User: How does a small protein cover a greasy helical surface while also accommodating the charged side chains around it? The target is a family 1 glycosyl transferase from Bacteria candidate phyla, and the binder is a 66-residue minibinder with three helices.

Target sequence: MRIGIDARIWGSYGRGVGRYIQNLVENLERVDRKNHYFIFLRENGFNSYRPKSKNFHKVLADVPWYGAQEQVIMPGIFSASNLDLLHIPHFNAPLLYRGKMVVTIHDLTMLKFGGKETSTLPAPVFFVKRVGLRLVTESAARRASAVIVLSQFVKDDVAKTFGISSKNIFVTYESGILAGKGRADREREIENVLEKYRITKPYFLYVGAFYPHKNVDRLVEAVKILNEKLKKPAQLVLAGGKDAFLEKVVRKALAVGALRYISLTDHVTDADLIDLYLESEAYVQPSLSEGFGLQTVEAMALGIPVVQSNASCLPEIAGEAALYFDPYDPRDMAAKLDKVLTSATLRKKLISKGLKRAKDFSWEKMARETLAVYRKAAK

Starting binder: LSPYDEEYYRGAIENILAEMKGRGMTDEEAKEFNDQLDRFLRGELTDEETDRLEELFFKLFYKYMV

Structure prediction before any mutation:
């Protein structure tokens, strides 16, 4: 078969869809030597991607991702490659492309948590973006020969939201993306990282953006409640690039008197992030919605206790390897954080179960499952 | 809302309207949608009427595209 993959977002966005595509392509090279793959890349990805297998071909498609021209130009570019199947690894499937498609829908968070009250856009602009997002996402889900999702939760959500058959929706779990250094290799660097970011132990770690559905403002409230009961303060480290929503989180911390417990790292390297995980008391994921829970899997693989929301896909991904809280109840969050701080038995249990659970996730397994979806979709 | 450019979504809506017309959407159906859209752009719709405009678009989408 001639299989196209729209990889124009390769390497542009770090951990999100770009990392999904990169890991998929690299692992498909390992597991499939029979099909011919056509990897559509913008200039930067085209220059950096070095195919290791003869059946993988890069194709220059220097059309902006997220641009208005994408819908007009890309159908012709894809059609010129004479594909048996096209994989669009995000909701932006071209509306006018007529060939067989597989699409990945990472989550429906923007449709469900992107209400008017969270926007500063003029009403006409907001309406266009809301209607357009629904149109493109639903069209992709209905037109695709198969839909890939990253959790059973998102499978059920897509099937229900769009009223489509779950028989055409396939779950392929992701895996962690942090390149493993052993704990011994990291010990010297750990002292530098805590000093670099002015972190005092004990601390909890959050990694990610600050969008409202990440619920970090309630985690700040919970950390305030927790510290009212502690002799030695526990810090909250927020590891993520500054975005438009971080200011709201900082204002919440000021308003509740919690700013003294908060450390903001901004962007961190993967090496620094491994050190931040390894020295934390637990990883905390307070989210109201997630497509997979990548940071949960990374924490589990590094032997770090996870304390997290009981919402969305999070119970599915961690199973018994996490301590769960109601994400709408800051007192329940604080109680679960206190348990992890004060119970060595609970910590050891969560670490052990997390190390075991993390072995269920593999990029190679994800690539094999994706290939099986391609074979079904092409029929 | 979405990080995608407004022009991307506007283009998507316009392309689907053109495709629906090619699949047999009548001039009367198109006019009904455009008349309500014009009222919306003049600020003449309530929030409830704006939700109905979205659903009118998706009624046409389901009829001609699904």
């Amino acid at each position: 078969m001639r299989i196209g993959i729209d990889a124009r977002i390769w390497g542009s966005y770090g951990r999100g869809v770009g990392r999904y595509i990169q890991n998929l392509v690299e692992n498909l090279e390992r597991v499939d030597r029979k099909n011919h793959y056509f990897i559509f890349l913008r200039e930067n990805g085209f220059n950096s991607y070095r195919p290791k297998s003869k059946n993988f071909h890069k194709v220059l498609a220097d059309v902006p991702w997220y641009g208005a021209q994408e819908q007009v130009i890309m159908p012709g570019i894809f059609s010129a490659s004479n594909l048996d199947l096209l994989h669009i690894p995000h909701f932006n499937a071209p509306l006018l492309y007529r060939g067989k498609m597989v699409v990945t829908i990472h989550d429906l968070t923007m449709l469900k948590f992107g209400g008017k009250e969270t926007s500063t856009l003029p009403a006409p602009v907001f309406f266009v973006k809301r209607v357009g997002l629904r149109l493109v996402t639903e069209s992709a889900a209905r037109r695709a020969s198969a839909v890939i999702v990253l959790s059973q939760f998102v499978k059920d959500d897509v099937a229900k939201t769009f009223g489509i058959s779950s028989k055409n929706i396939f779950v392929t779990y992701e895996s962690g993306i942090l390149a493993g250094k052993g704990r011994a290799d990291r010990e010297r660097e750990i002292e530098n990282v805590l000093e670099k970011y002015r972190i005092t132990k004990p601390y909890f770690l959050y990694v990610g953006a600050f969008y409202p559905h990440k619920n970090v403002d309630r985690l700040v409230e919970a950390v305030k409640i927790l510290n009212e009961k502690l002799k030695k303060p526990a810090q909250l480290v927020l590891a993520g690039g500054k975005d438009a929503f971080l200011e709201k989180v900082v204002r919440k911390a000021l308003a509740v008197g919690a700013l003294r417990y908060i450390s903001l790292t901004d962007h961190v390297t993967d090496a620094d992030l491994i050190d931040l995980y390894l020295e934390s008391e637990a990883y905390v994921q307070p989210s109201l919605s997630e497509g997979f829970g990548l940071q949960t899997v990374e924490a589990m693989a590094l032997g770090i206790p996870v304390v997290q929301s009981n919402a969305s896909c999070l119970p599915e991904i961690a199973g018994e390897a996490a301590l769960y809280f109601d994400p709408y109840d800051p007192r329940d969050m604080a109680a679960k954080l206190d348990k992890v701080l004060t119970s060595a038995t609970l910590r050891k249990k969560l670490i052990s179960k997390g190390l075991k659970r993390a072995k269920d996730f593999s990029w190679e397994k994800m690539a094999r499952e994706t290939l099986a979806v391609y074979r079904k979709a092409a029929k | 809302l979405s990080p995608y450019d407004e022009e991307y979504y506007r283009g998507a809506i316009e392309n689907i309207l053109a495709e629906m017309k090619g699949r047999g959407m009548t001039d009367e159906e198109a006019k009904e949608f455009n008349d309500q859209l014009d009222r919306f752009l003049r600020g003449e719709l309530t929030d409830e009427e704006t939700d109905r405009l979205e659903e009118l678009f998706f009624k046409l989408f389901y009829k001609y595209m699904v």

Model: It has to balance nonpolar packing, charge pairing and the cost of taking polar groups out of water. All structures and effects discussed here are computed, and none is confirmed by experiment. Each variant is compared with the parent sequence, meaning the best design so far.

User: Binder F61, in helix 3, rests against target L135 and S139. What does F61E do?

Model: It is predicted to weaken binding. The variant has no reliable modelled placement, but a carboxylate is probably a poor substitute for a ring beside leucine.

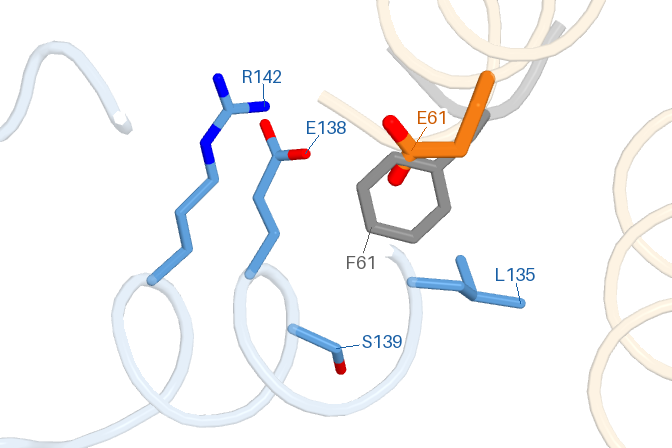
F61E is shown with the old side chain gray, the new one orange, and target L135, E138, S139 and R142 blue. Only one of the repeated predictions is pictured each time, with dashes for its possible hydrogen bonds; the description keeps to bonds found in a majority of the models.

User: One turn earlier, binder F57 touches target V131 and L135. What about F57W?

Model: Predicted binding is weaker, and the new contacts are uncertain. Tryptophan is still aromatic and largely nonpolar, which suggests that size and shape matter here too.

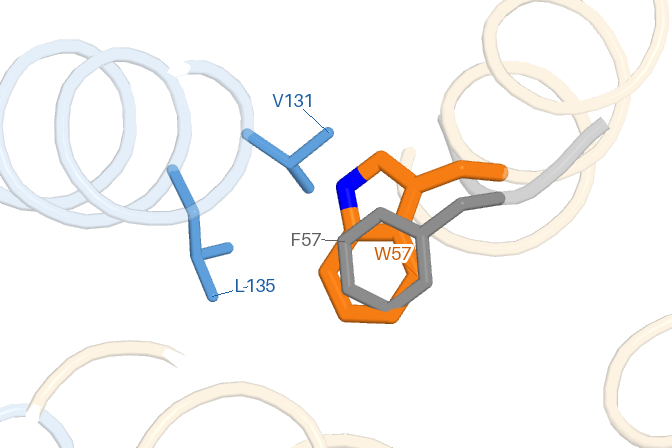
F57W is overlaid on the parent's pose beside target V131 and L135.

User: The binder's terminal V66 lies against target R142. How does V66H fare?

Model: The predicted effect is negative. No dependable structure explains it, though the more polar imidazole may sit less well than valine along the arginine's carbon chain.

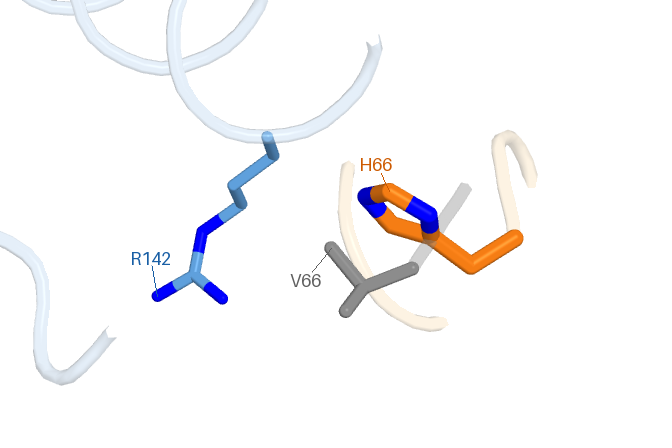
V66H appears next to target R142.

User: Binder Y62, in helix 3, hydrogen bonds to target R134 and E138 and leans on the latter. What happens with Y62E?

Model: This replacement is predicted to weaken binding, and its geometry is unresolved. Glutamate could pair with R134, but it may repel E138 and cannot donate a hydrogen bond as tyrosine does.

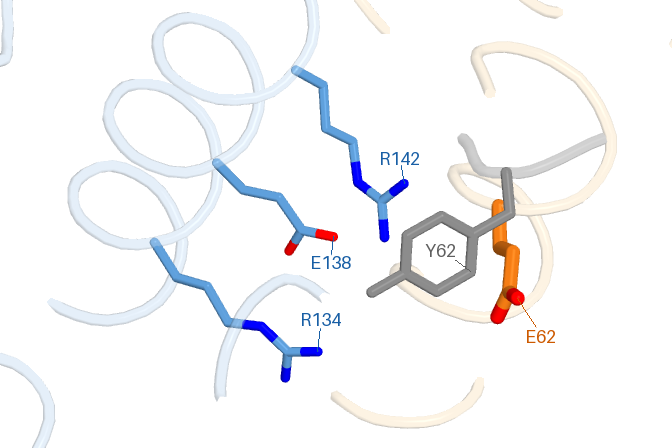
Y62E is shown with target R134, E138 and R142.

User: In helix 1, binder R23 sits near another positive charge, target R98. What does R23W give?

Model: Predicted binding is weaker, with no trustworthy arrangement of the complex. Removing a like charge might be expected to help, so the contacts do not explain this result.

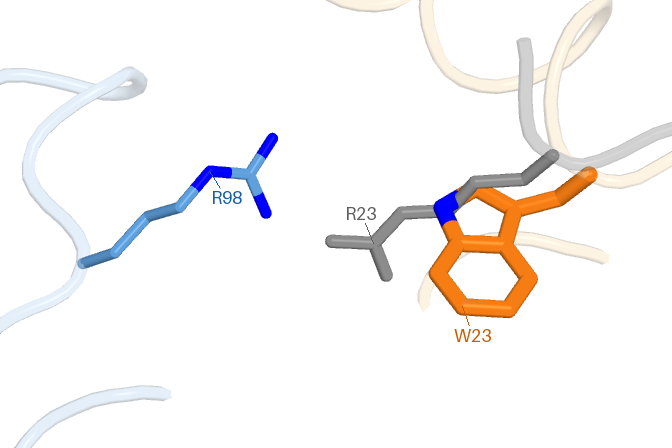
R23W is drawn beside target R98.

User: Back at binder F57, against target V131 and L135, what about F57D?

Model: The predicted effect is strongly negative, so the starting binder remains the parent sequence. The variant cannot be placed with confidence. Aspartate probably gives up the ring's packing while bringing a charge to a nonpolar patch.

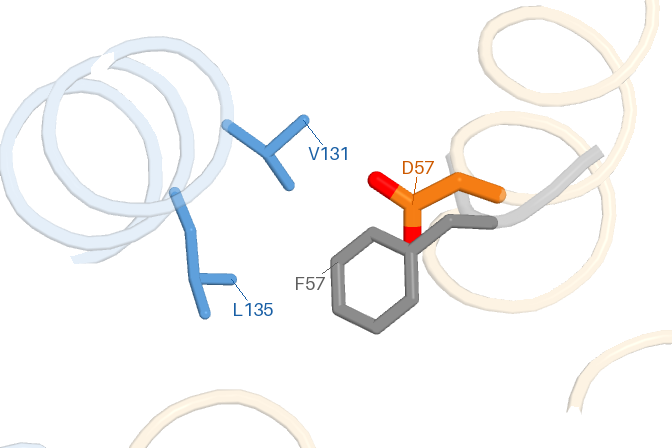
F57D is superimposed on the parent's pose near target V131 and L135.

User: Binder I16, in helix 1, contacts target L95 and L135. What does I16A do?

Model: It is predicted to strengthen binding and enters the parent sequence. A16 keeps L135 but no longer reaches L95. Elsewhere, binder Y9 gains target F91, while binder L1 leaves target G114, F126 and K129. A smaller side chain may let helix 1 settle more comfortably.

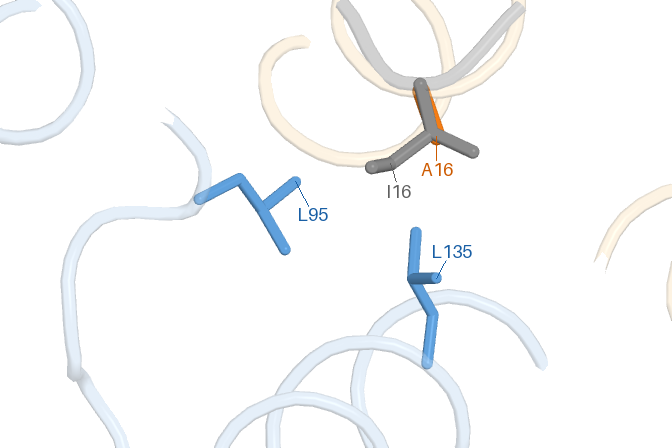
I16A is shown with target L95 and L135.

User: On this parent, what if F57S replaces the binder ring that meets target V131 and L135?

Model: Predicted binding is much weaker, and no clear placement emerges. Serine is neutral, so charge alone cannot account for this position's sensitivity. Together, the tryptophan, aspartate and serine variants suggest a need for a nonpolar group of about phenylalanine's size.

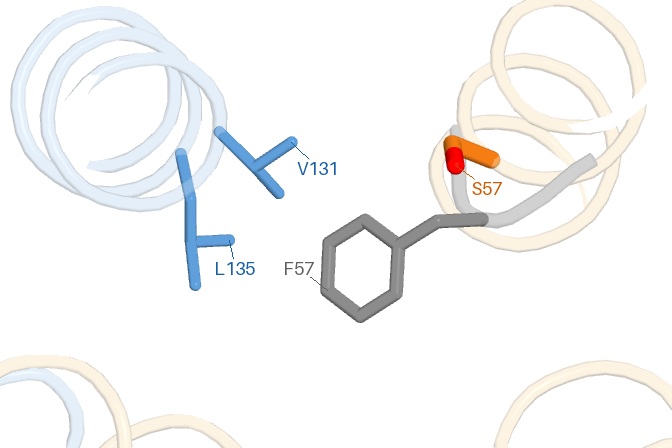
F57S is laid onto the parent's pose beside target V131 and L135.

User: Binder L53, in helix 3, presses against target F127. How does L53H compare?

Model: It is predicted to weaken binding greatly. The histidine's contacts are uncertain, but its polar ring probably disrupts the snug cover that leucine and its neighbours give F127.

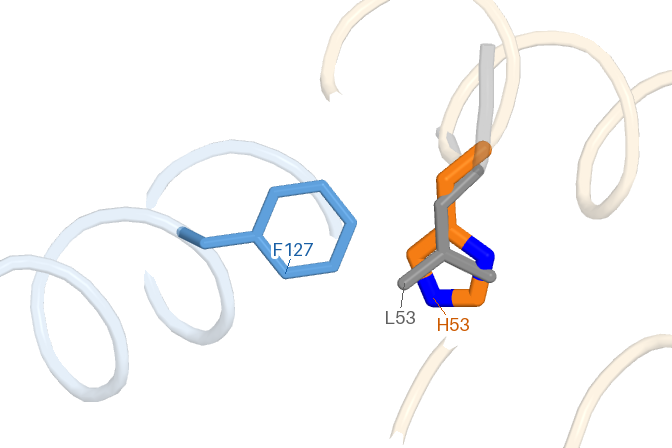
L53H appears beside target F127.

User: Binder I13, in helix 1, sits over target V128, V131 and G132. What follows from I13S?

Model: The predicted effect is large and negative, with no reliable bound structure. Glycine leaves a hollow on a helix surface, and isoleucine likely fills the one beside these valines in a way that small, polar serine cannot.

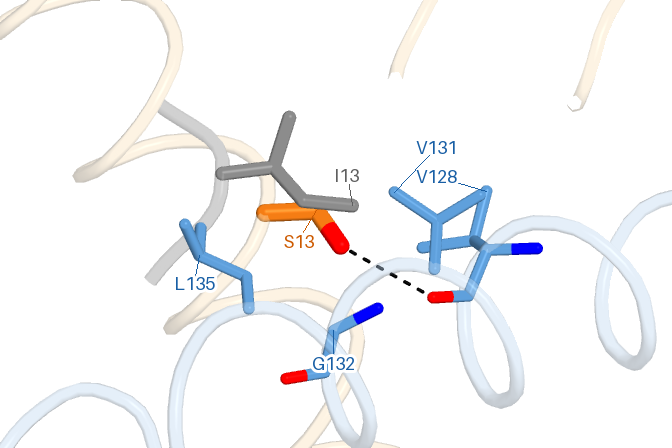
I13S is shown with target V128, V131, G132 and L135.

User: Binder G22, also in helix 1, makes no consistent contact with the target. What about G22R?

Model: Predicted binding is stronger, and R22 joins A16 in the parent sequence. Arginine finds no regular partner either, so the contacts leave the gain unexplained. One possibility is that replacing flexible glycine steadies the helix.

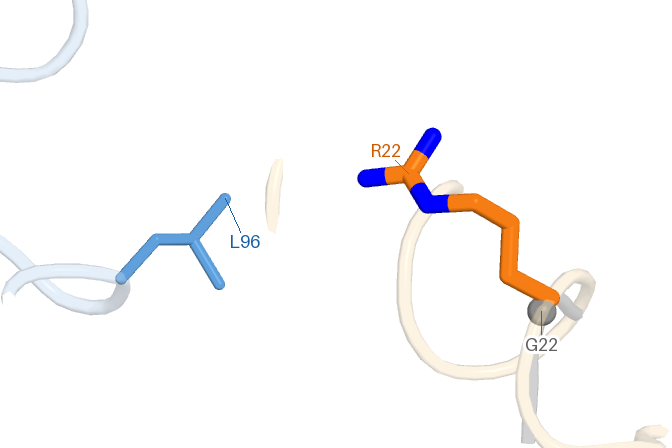
G22R is drawn with target L96.

User: Binder Y8, early in helix 1, touches target Y66, G67, Q71, N92 and V136, with a hydrogen bond to Q71. What does Y8W do?

Model: The predicted effect is negative, so Y8 stays. Tryptophan retains G67, Q71, N92 and V136 but loses Y66 and the hydrogen bond. The broader ring may match this recess less closely.

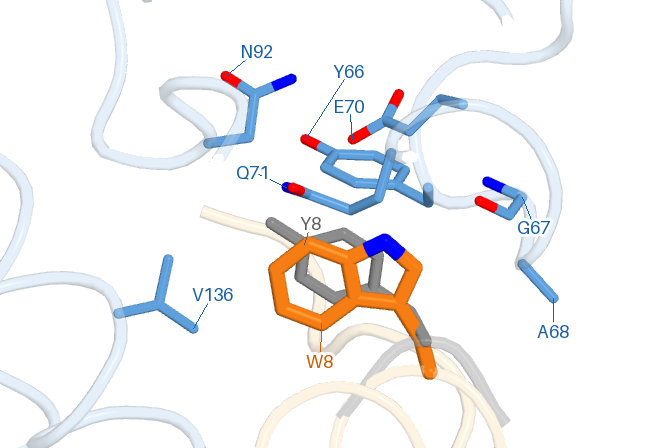
Y8W is shown among target Y66, G67, A68, E70, Q71, N92 and V136.

User: Its binder neighbour Y9 lies against target F91, V128, K129, G132 and L133. How does Y9E fare?

Model: Predicted binding is far weaker, and the variant's position on the target is unclear. Glutamate probably cannot replace the ring's broad packing, and burying its charge among these mostly nonpolar groups would be costly.

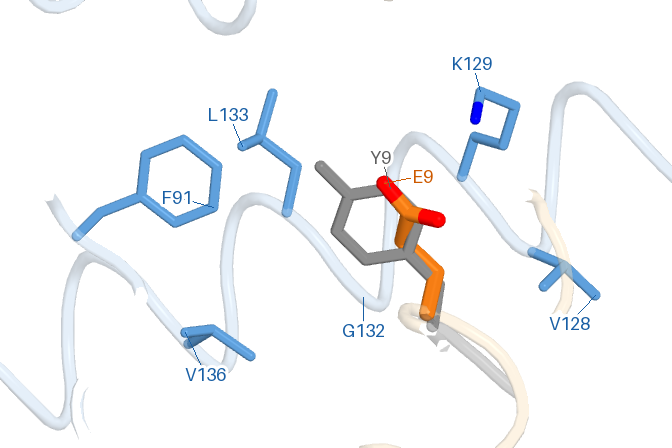
Y9E appears with target F91, V128, K129, G132, L133 and V136.

User: Binder N15, in helix 1, only grazes target Q71 and V72. What happens with N15T?

Model: It is predicted to strengthen binding greatly and is carried into the parent sequence. T15 nestles against target Q71, L95 and L96, while binder Y8 loses its hydrogen bond to Q71. Threonine's methyl group likely suits the leucines better than an amide does, and that hydrogen bond appears dispensable.

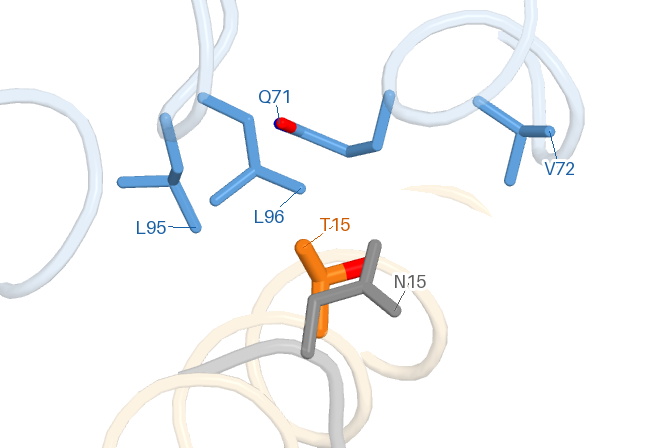
N15T is shown with target Q71, V72, L95 and L96.

User: Binder Y8 now contacts target Y66, G67, E70, N92 and V136. What does Y8L give?

Model: The predicted effect is strongly negative, and the parent sequence stands. Leucine reaches only Y66. Binder L1 loses target K129 and binder T15 loses target Q71, although binder D51 gains a salt bridge to target R130. Taken with Y8W, this suggests that tyrosine's reach and shape matter more than hydrophobicity alone.

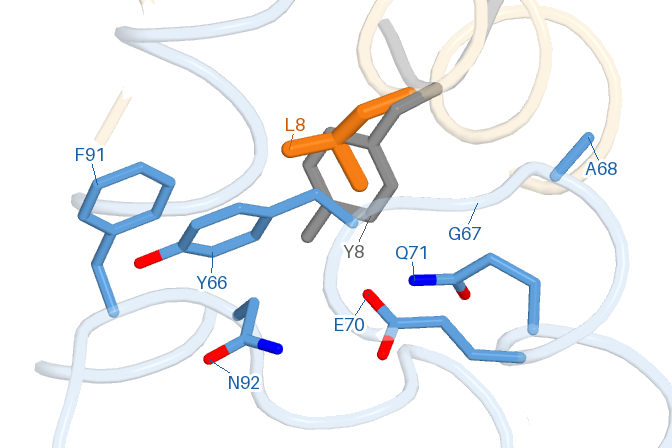
Y8L is drawn among target Y66, G67, A68, E70, Q71, F91 and N92.

User: Which design ranks best overall, and what does this target want from a binder?

Model: The best combines I16A, G22R and N15T, and its predicted binding is much stronger than that of the start.

Final binder: LSPYDEEYYRGAIETALAEMKRRGMTDEEAKEFNDQLDRFLRGELTDEETDRLEELFFKLFYKYMV

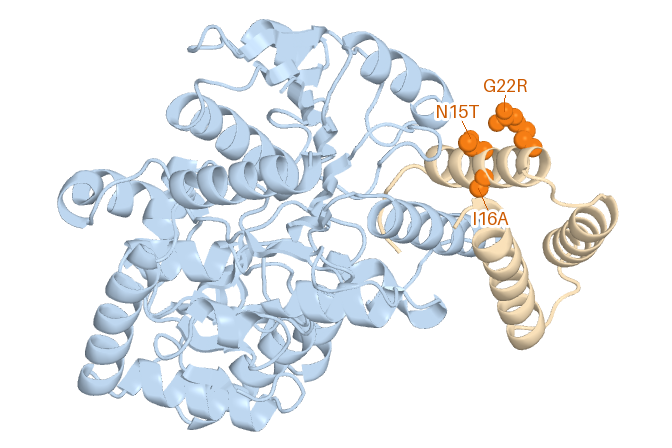
The whole final complex shows the target in pale blue and the binder in pale orange, with side chains that differ from the start as orange spheres.

The predictions favor a closely fitted nonpolar face along the target helix from F127 to L135. On the binder, that means aromatic rings at Y9, F57 and F61 and branched aliphatic side chains at I13 and L53. Tyrosine is preferred to tryptophan or leucine at binder position 8. Near target L95 and L96, the favored binder residues are compact, with threonine at 15 and alanine at 16.

Around this core, the modelled binder pairs Y62 with target R134 and E138 and rests V66 on target R142. Its acidic side chains form salt bridges to target R98, K116, R130 and R134, though no variant tests them. Arginine is favored over glycine at binder position 22 and over tryptophan at 23, even though both arginines end up near target R98, so a nearby like charge is not reason enough for a replacement.

The predictions most clearly disfavor polar or charged side chains in the nonpolar core, and they also argue against enlarging binder Y8 or F57 to tryptophan.